The target was a bacterial riboflavin kinase.

Target sequence: MKTDNAVVFGRAVKGLGVSQGFTEIAWVKDQLNSKGKIVPYPGTFNLEVEDPDGLERLKKIRKGKGFEITPEDPSFCSAMCIPVVVEGSVNGVMVIPEVADYPVSKVEIIASCNIRDTLSINDGDLVKLEVTVPDE

Starting minibinder sequence: MTPEELLLELFEFSLKNPPEELEKKIKEAMEEIRNGGYTLEEVEEFKRFVEEIVYGPGGPSPEMRLIFKKLLDFIEELLEEMS

The two are predicted to dock like this:
């Protein structure tokens, strides 16, 4: 079976920090750990994909294989998590909430470290994201 | 208020108050955004932050997200007017 590393470039954007609460919830942390081997650093690292070819690759990747965070709280939707590597060095997951009309250019990443600090990324920097399609 | 400060205030409000109170707060925010002398860049920032609330994994209840969607629709219309 093929293994694809899809490469997408996006610009780092400041988040509001809303996702910090999500990553601190026990059932979120437990599933990120058990299913994704992530001990989450609070919040998400956010990118906006501007490249037309990148947008097409992102659309395809979002339909790829990963794992699901299944909510214990009915006020939350489920979320798909797809393993990624940031700048070839930091492992994480791209989180895709299962909501209608999720923006086509948005990337939200959870990792076990502060990606911005670890990689010295500033807002507006172009960031390489590799999405690994697992071997079967 | 910066876009970040305003949207954090609204998000925190949504966690502690009923939907009808959020509706009122959102209408006030619409007036502030339209009349507050914000640049195009700041209104784009408003959009990005509201999108995080409406669509992000840490957003509020589905009912509250629908109320924030009204704000997002307003911001998108404003951006079209400014472009």
């Amino acid at each position: 079976m093929k293994t694809d590393n899809a490469v997408v470039f996006g610009r780092a954007v400041k988040g509001l920090g809303v996702s910090q609460g999500f990553t601190e919830i026990a059932w979120v942390k437990d599933q990120l750990n058990s299913k994704g081997k992530i001990v989450p650093y609070p919040g998400t690292f956010n990118l906006e994909v501007e490249d037309p070819d990148g947008l097409e690759r992102l659309k395809k990747i979002r339909k790829g294989k990963g794992f699901e965070i299944t909510p214990e709280d009915p006020s939350f939707c489920s979320a798909m998590c797809i393993p990624v590597v940031v700048e070839g060095s930091v492992n994480g997951v791209m989180v895709i909430p299962e909501v209608a009309d999720y923006p086509v250019s948005k990337v939200e990443i959870i990792a076990s470290c502060n990606i911005r600090d670890t990689l010295s990324i500033n807002d507006g920097d172009l960031v390489k994201l590799e999405v690994t399609v697992p071997d079967e | 208020m910066t876009p970040e400060e305003l949207l954090l205030e609204l998000f925190e409000f949504s966690l502690k108050n009923p939907p009808e109170e959020l509706e009122k707060k959102i209408k006030e925010a619409m007036e502030e955004i339209r009349n507050g002398g914000y640049t195009l860049e700041e209104v784009e920032e408003f959009k990005r932050f509201v999108e995080e609330i409406v669509y992000g994994p840490g957003g509020p209840s589905p009912e509250m997200r629908l109320i924030f969607k009204k704000l997002l629709d307003f911001i998108e219309e404003l951006l079209e007017e400014m472009s």

All structures and binding effects described here were predicted by computer, and none is an experimental finding.

The first variant was L8I + G56T. Binder L8, in helix 1, rested against target L16, while the loop residue G56 only grazed target P97 and E108. Predicted affinity was essentially unchanged. I8 drew back from L16, whereas T56 met target V18 and S19 and hydrogen-bonded to E108. Gains and losses may have cancelled, and the starting design remained the template.

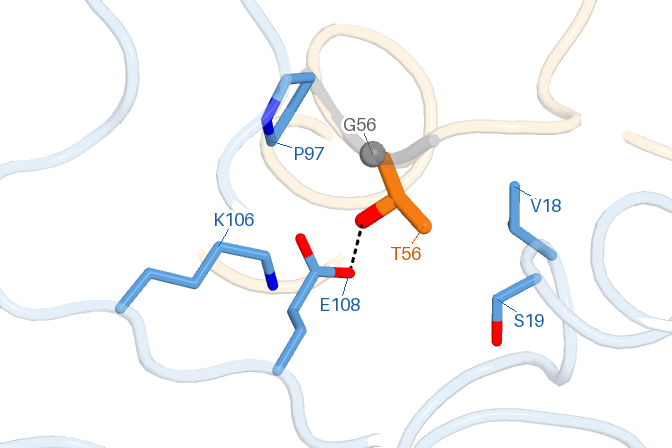
G56T beside target V18, S19 and E108, with the old side chain gray, the new one orange and target residues blue. Here and below, any dashes link polar atoms that lie close in one sampled model; the text counts only contacts that most of the models share.

Next came F11I + G56W + P57I. F11 in helix 1 lay against target V18, G56 made only light contact, and its neighbor P57 sat on target F22, V95 and P97. Predicted affinity fell, and the binder could not be placed reliably. Tryptophan may have been too bulky for the loop, but the changes could not be separated.

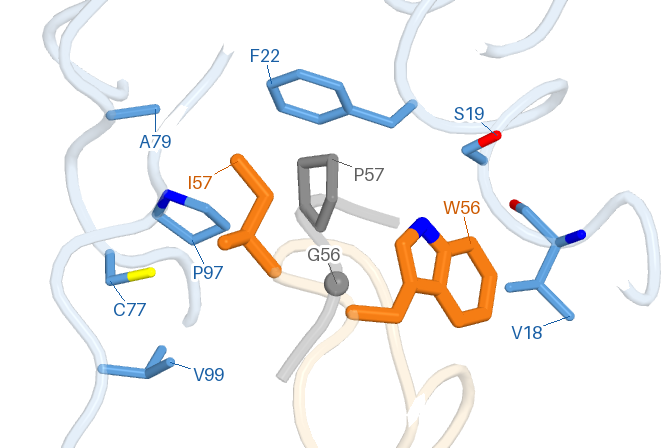
P57I and G56W near target V18, S19, F22 and P97.

F11L + F49P + R65P altered the binder's contact with target V18, the helix 3 phenylalanine covering target G15 and L16, and a helix 4 arginine that brushed target V99. The calculation strongly disfavored it and gave no trustworthy complex. Proline lacks the backbone NH that a helix needs, so two new helical prolines plausibly disturbed the fold.

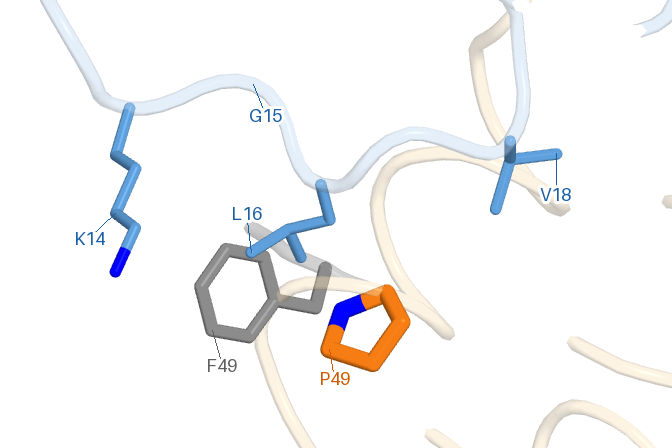
F49P near target G15 and L16.

E52H changed a helix 3 glutamate that lay along target G15, L16 and V18 and hydrogen-bonded to the backbone of L16, G17 and V18. Predicted affinity decreased, and the binding mode became uncertain. A carboxylate suits a run of backbone NH groups, and a mostly neutral histidine ring was probably a poor substitute.

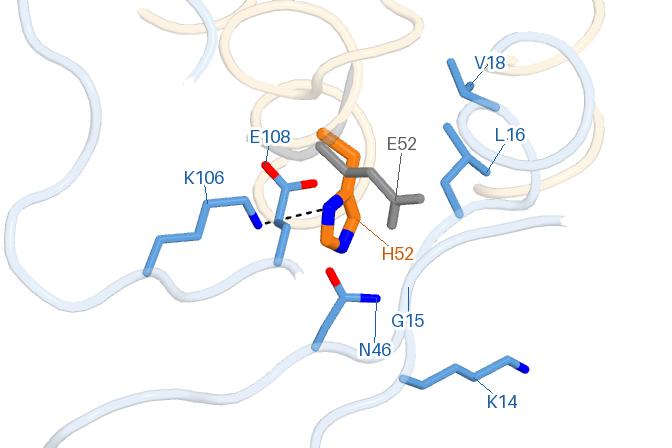
E52H near target G15, L16 and V18.

Y55F removed the hydroxyl from a helix 3 ring that nestled among target V99, D101, Y102 and P103. Predicted affinity held steady. Phenylalanine kept the same partners, suggesting that the ring did the work and the hydroxyl was dispensable. The template stayed as it was.

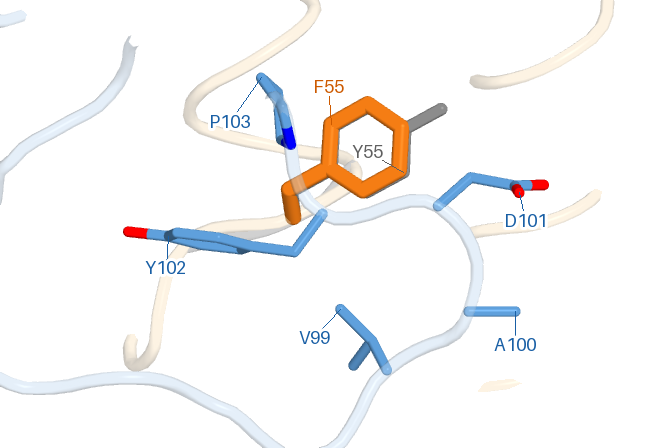
Y55F among target V99, D101, Y102 and P103.

R48F + E52L made two charged helix 3 positions hydrophobic. Binder R48 had leaned on target V13 and hydrogen-bonded to the K14 backbone, while E52 held the backbone from L16 to V18. Predicted affinity fell sharply. No dependable structure emerged, but neither new side chain could have supplied those hydrogen bonds, a likely source of the loss.

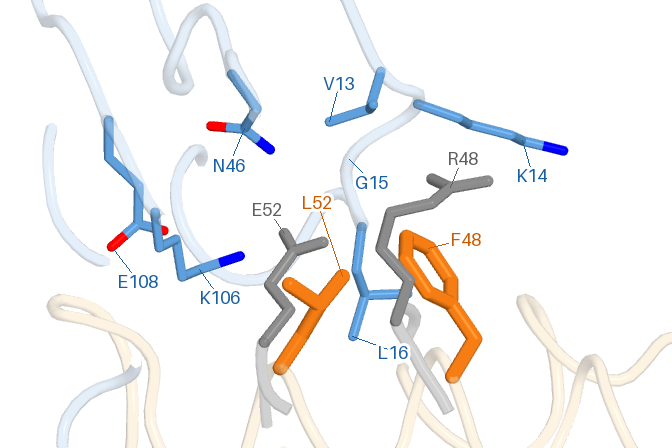
E52L and R48F near target V13, K14, G15 and L16.

E52D shortened the acid on the target's L16 to V18 backbone by one carbon. Predicted affinity rose, and this variant became the template. D52 kept its contact and hydrogen bond with L16, gave up the bonds to G17 and V18, and formed a salt bridge with target K106. That charge pairing apparently outweighed both the lost bonds and the nearby negative charge of target E108.

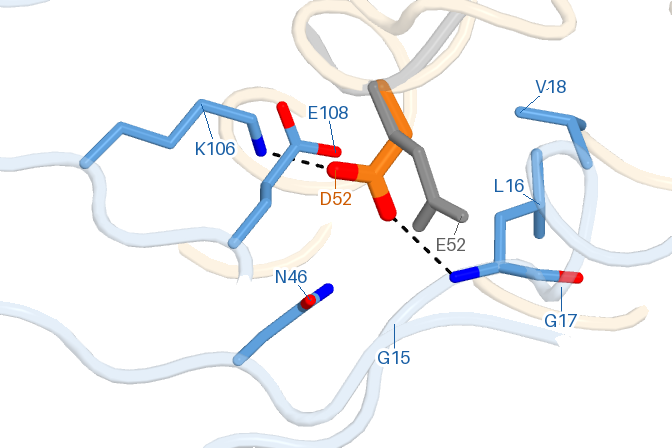
E52D near target L16, K106 and E108.

G58T added a side chain where the binder's loop skimmed target V18, S19 and F22. The change was computed to be unfavorable, although T58 touched F22 and hydrogen-bonded to the V18 backbone. The contacts did not explain this; perhaps the loop needed a backbone shape that glycine adopts more easily.

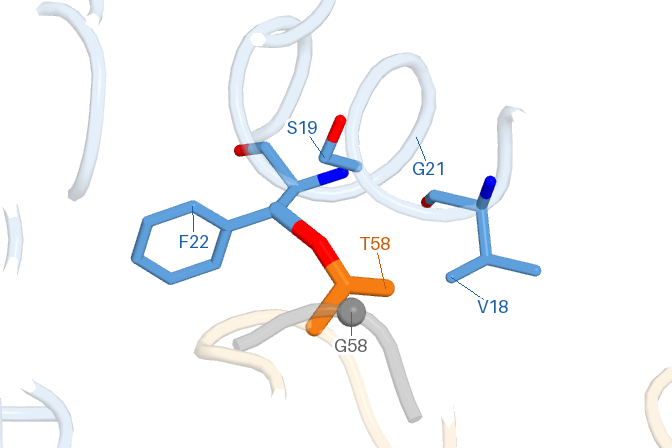
G58T beside target V18, S19 and F22.

G56T was then tried alone on the D52 template, again replacing the glycine lying loosely by target P97 and E108. Predicted affinity decreased. T56 reached V18 and S19 and hydrogen-bonded to E108, as before. Threonine had now failed to help in two backgrounds, so its contacts may have come at a cost in loop strain.

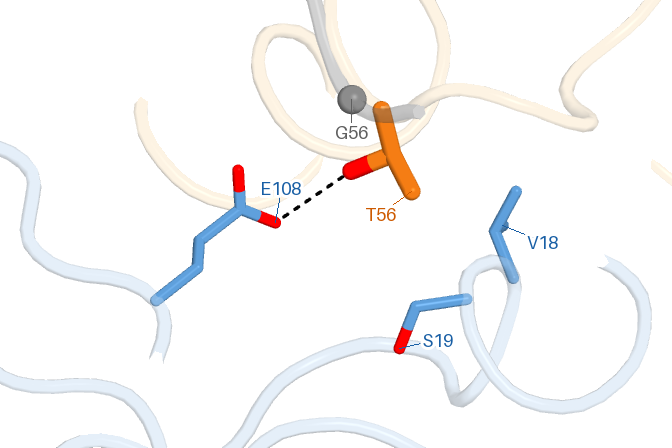
G56T beside target V18, S19 and E108.

In L8V + D52M + P57V, the outgoing residues were the leucine on target L16, the aspartate paired with K106, and the proline on F22 and P97. The calculation disfavored the combination. V8 still touched L16, and V57 added target V95 and a backbone hydrogen bond to E108. M52 lay against G15 and L16 with neither salt bridge nor hydrogen bond, a loss that may have masked any benefit elsewhere.

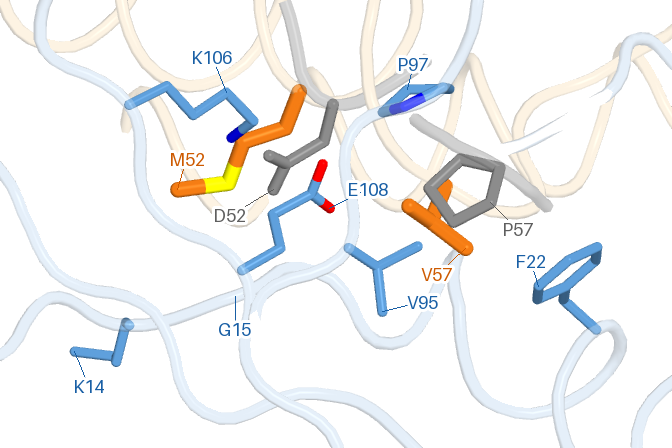
P57V and D52M near target G15, F22, V95, P97, K106 and E108.

F11I + D52M + P62Q replaced the ring on target V18, the aspartate holding L16 and K106, and a helix 4 proline at the edge of S75. Predicted affinity dropped steeply, leaving no credible bound arrangement. Removing the carboxylate probably contributed, though the other changes could share the blame.

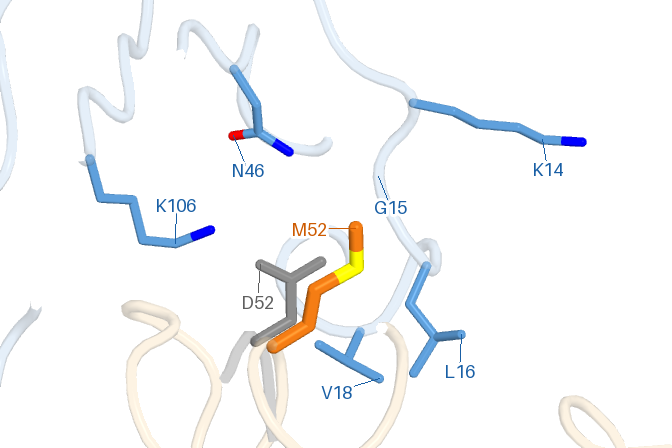
D52M near target G15, L16 and K106.

F11Y + L22F + G58A involved the ring on target V18, a helix 2 leucine with no lasting target contact, and the glycine near V18, S19 and F22. Predicted affinity fell. Y11 kept V18, the binder's new F22 stayed off the interface, and A58 met the target's F22. The result fitted a preference for glycine at 58 without isolating it.

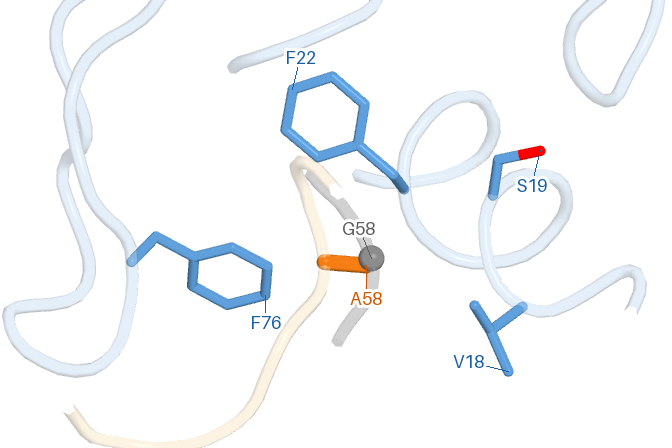
G58A beside target V18, S19 and F22.

R48N + E51F + D52L fell entirely within helix 3. R48 had touched target V13, E51 lay by target P103 and the like-charged E48, and D52 engaged L16 and K106. The set was computed to be highly unfavorable, and its placement was unreliable. Any relief of repulsion at 51 was presumably overwhelmed by losing the neighboring charged side chains.

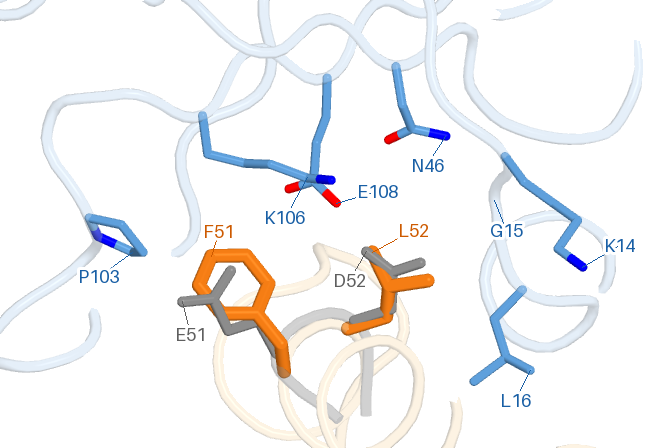
D52L and E51F near target L16, P103 and K106.

L8Y + Y55F + S61N changed the leucine on target L16, the ring among V99 and D101 to P103, and a loop serine without a regular partner. Predicted affinity increased, and all three changes entered the template. Y8 and F55 kept their predecessors' partners, while N61 lightly touched target S75. Since Y55F alone had been neutral, the gain more likely came from Y8, N61 or the combination.

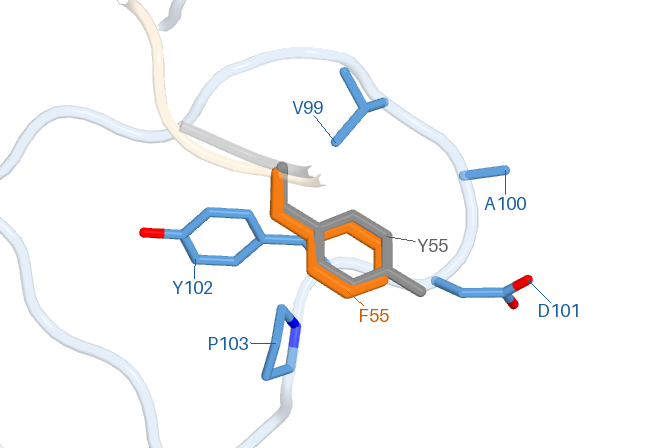
Y55F among target V99, D101, Y102 and P103.

R48W + F55H replaced the arginine holding target V13 and the K14 backbone, along with the ring spanning V99 and D101 to P103. Predicted affinity decreased greatly. W48 merely brushed K14, H55 retained only Y102 and P103, and binder E4 lost its salt bridge to K14. Weakening two separate patches at once probably accounted for the size of the loss.

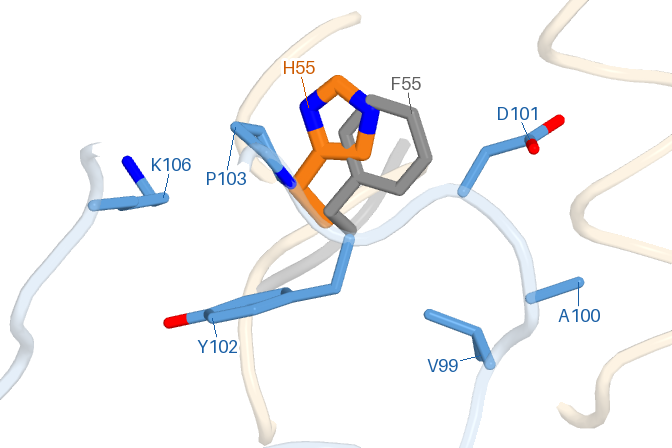
F55H near target V99, D101, Y102 and P103.

E4R + D52E reversed the helix 1 charge paired with target K14 and lengthened the acid paired with K106. This variant was strongly disfavored by the calculation. R4 hydrogen-bonded to the target's G15 and L16 backbone, and E52 to that of L16, but both salt bridges were gone. The remaining bonds apparently could not compensate, especially with a positive charge now beside K14.

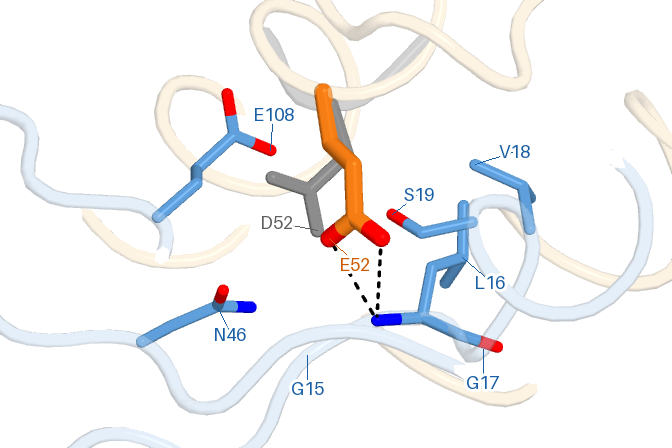
D52E near target G15, L16, V18 and E108.

I53L + P57V changed a helix 3 isoleucine on target L16 and the loop proline on F22 and P97. Predicted affinity rose, and the pair was carried into the template. L53 stayed on L16, while V57 extended its reach to target S19, T44, V95 and E108. Unlike proline, valine has a backbone NH, which likely explained its backbone hydrogen bond to E108. Binder Y8 also gained target V18, and R65 settled against V99. Valine's earlier showing, alongside D52M, need not have conflicted with a benefit here, though its share was not isolated from that of I53L.

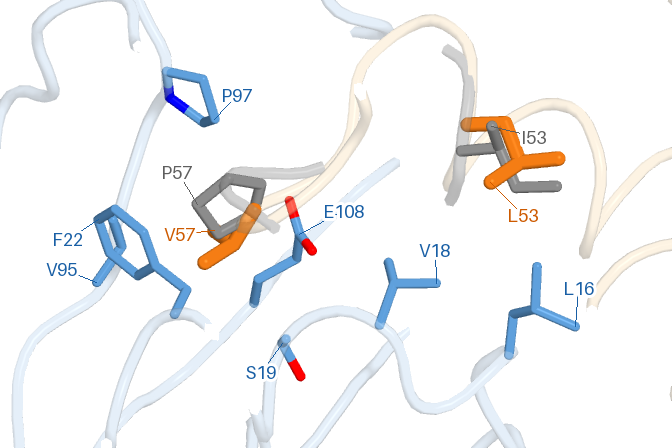
P57V and I53L near target L16, S19, F22, V95, P97 and E108.

F11Y + L15Q + E77K changed the ring on target V18 and two residues, in helices 1 and 4, without persistent target contacts. Predicted affinity was about the same, and the template was kept. Y11 still covered V18, while Q15 and K77 remained off the interface, so the added hydroxyl appeared to be tolerated.

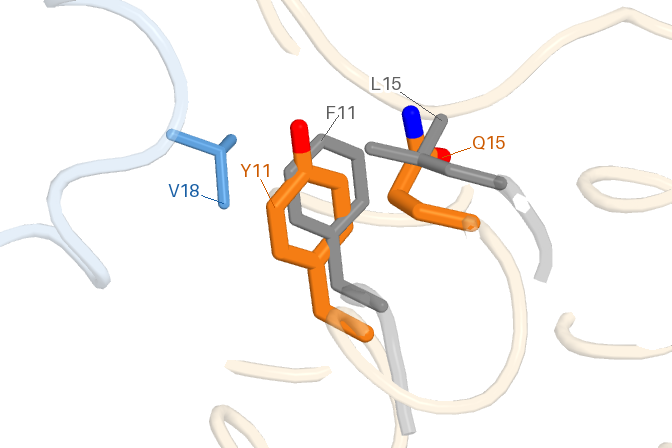
F11Y beside target V18.

The best design therefore carried L8Y + E52D + I53L + Y55F + P57V + S61N. Its predicted affinity was far above that of the start, and its interface was modelled with confidence.

Final minibinder sequence: MTPEELLYELFEFSLKNPPEELEKKIKEAMEEIRNGGYTLEEVEEFKRFVEDLVFGVGGPNPEMRLIFKKLLDFIEELLEEMS

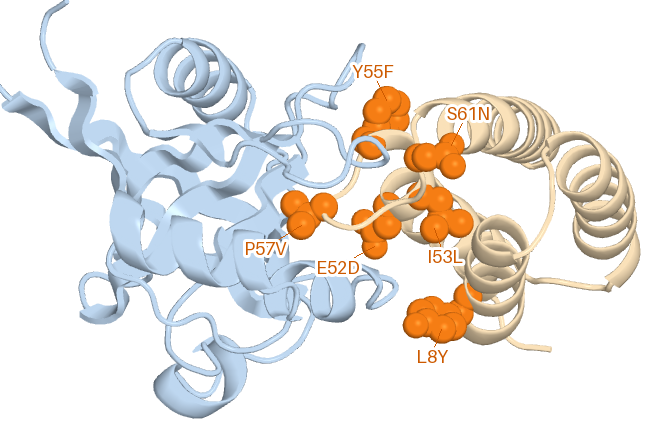
The final complex, with the target pale blue, the binder pale orange and side chains that differ from the start as orange spheres.

The predictions favored a binder that gripped the target's V13 to V18 stretch with both charged and nonpolar side chains. The clearest preference was for aspartate at binder position 52, hydrogen-bonded to the L16 backbone and paired with K106. Glutamate at 4 and arginine at 48 held target K14, while L7, Y8, F11, F49 and L53 covered L16 and V18. Beyond that stretch, the calculations supported phenylalanine or tyrosine at 55, against target V99 and D101 to P103, and valine at 57, fitted among F22, V95 and P97 with its backbone bonded to E108. N61 and R65 added peripheral contacts with target S75 and V99.

The predictions argued against losing the acid at 52 and against replacing the glycines at 56 and 58, even when a larger residue made new contacts. On evidence from combined changes only, they also disfavored prolines within helices, a positive charge at 4, histidine at 55 and giving up the arginine at 48.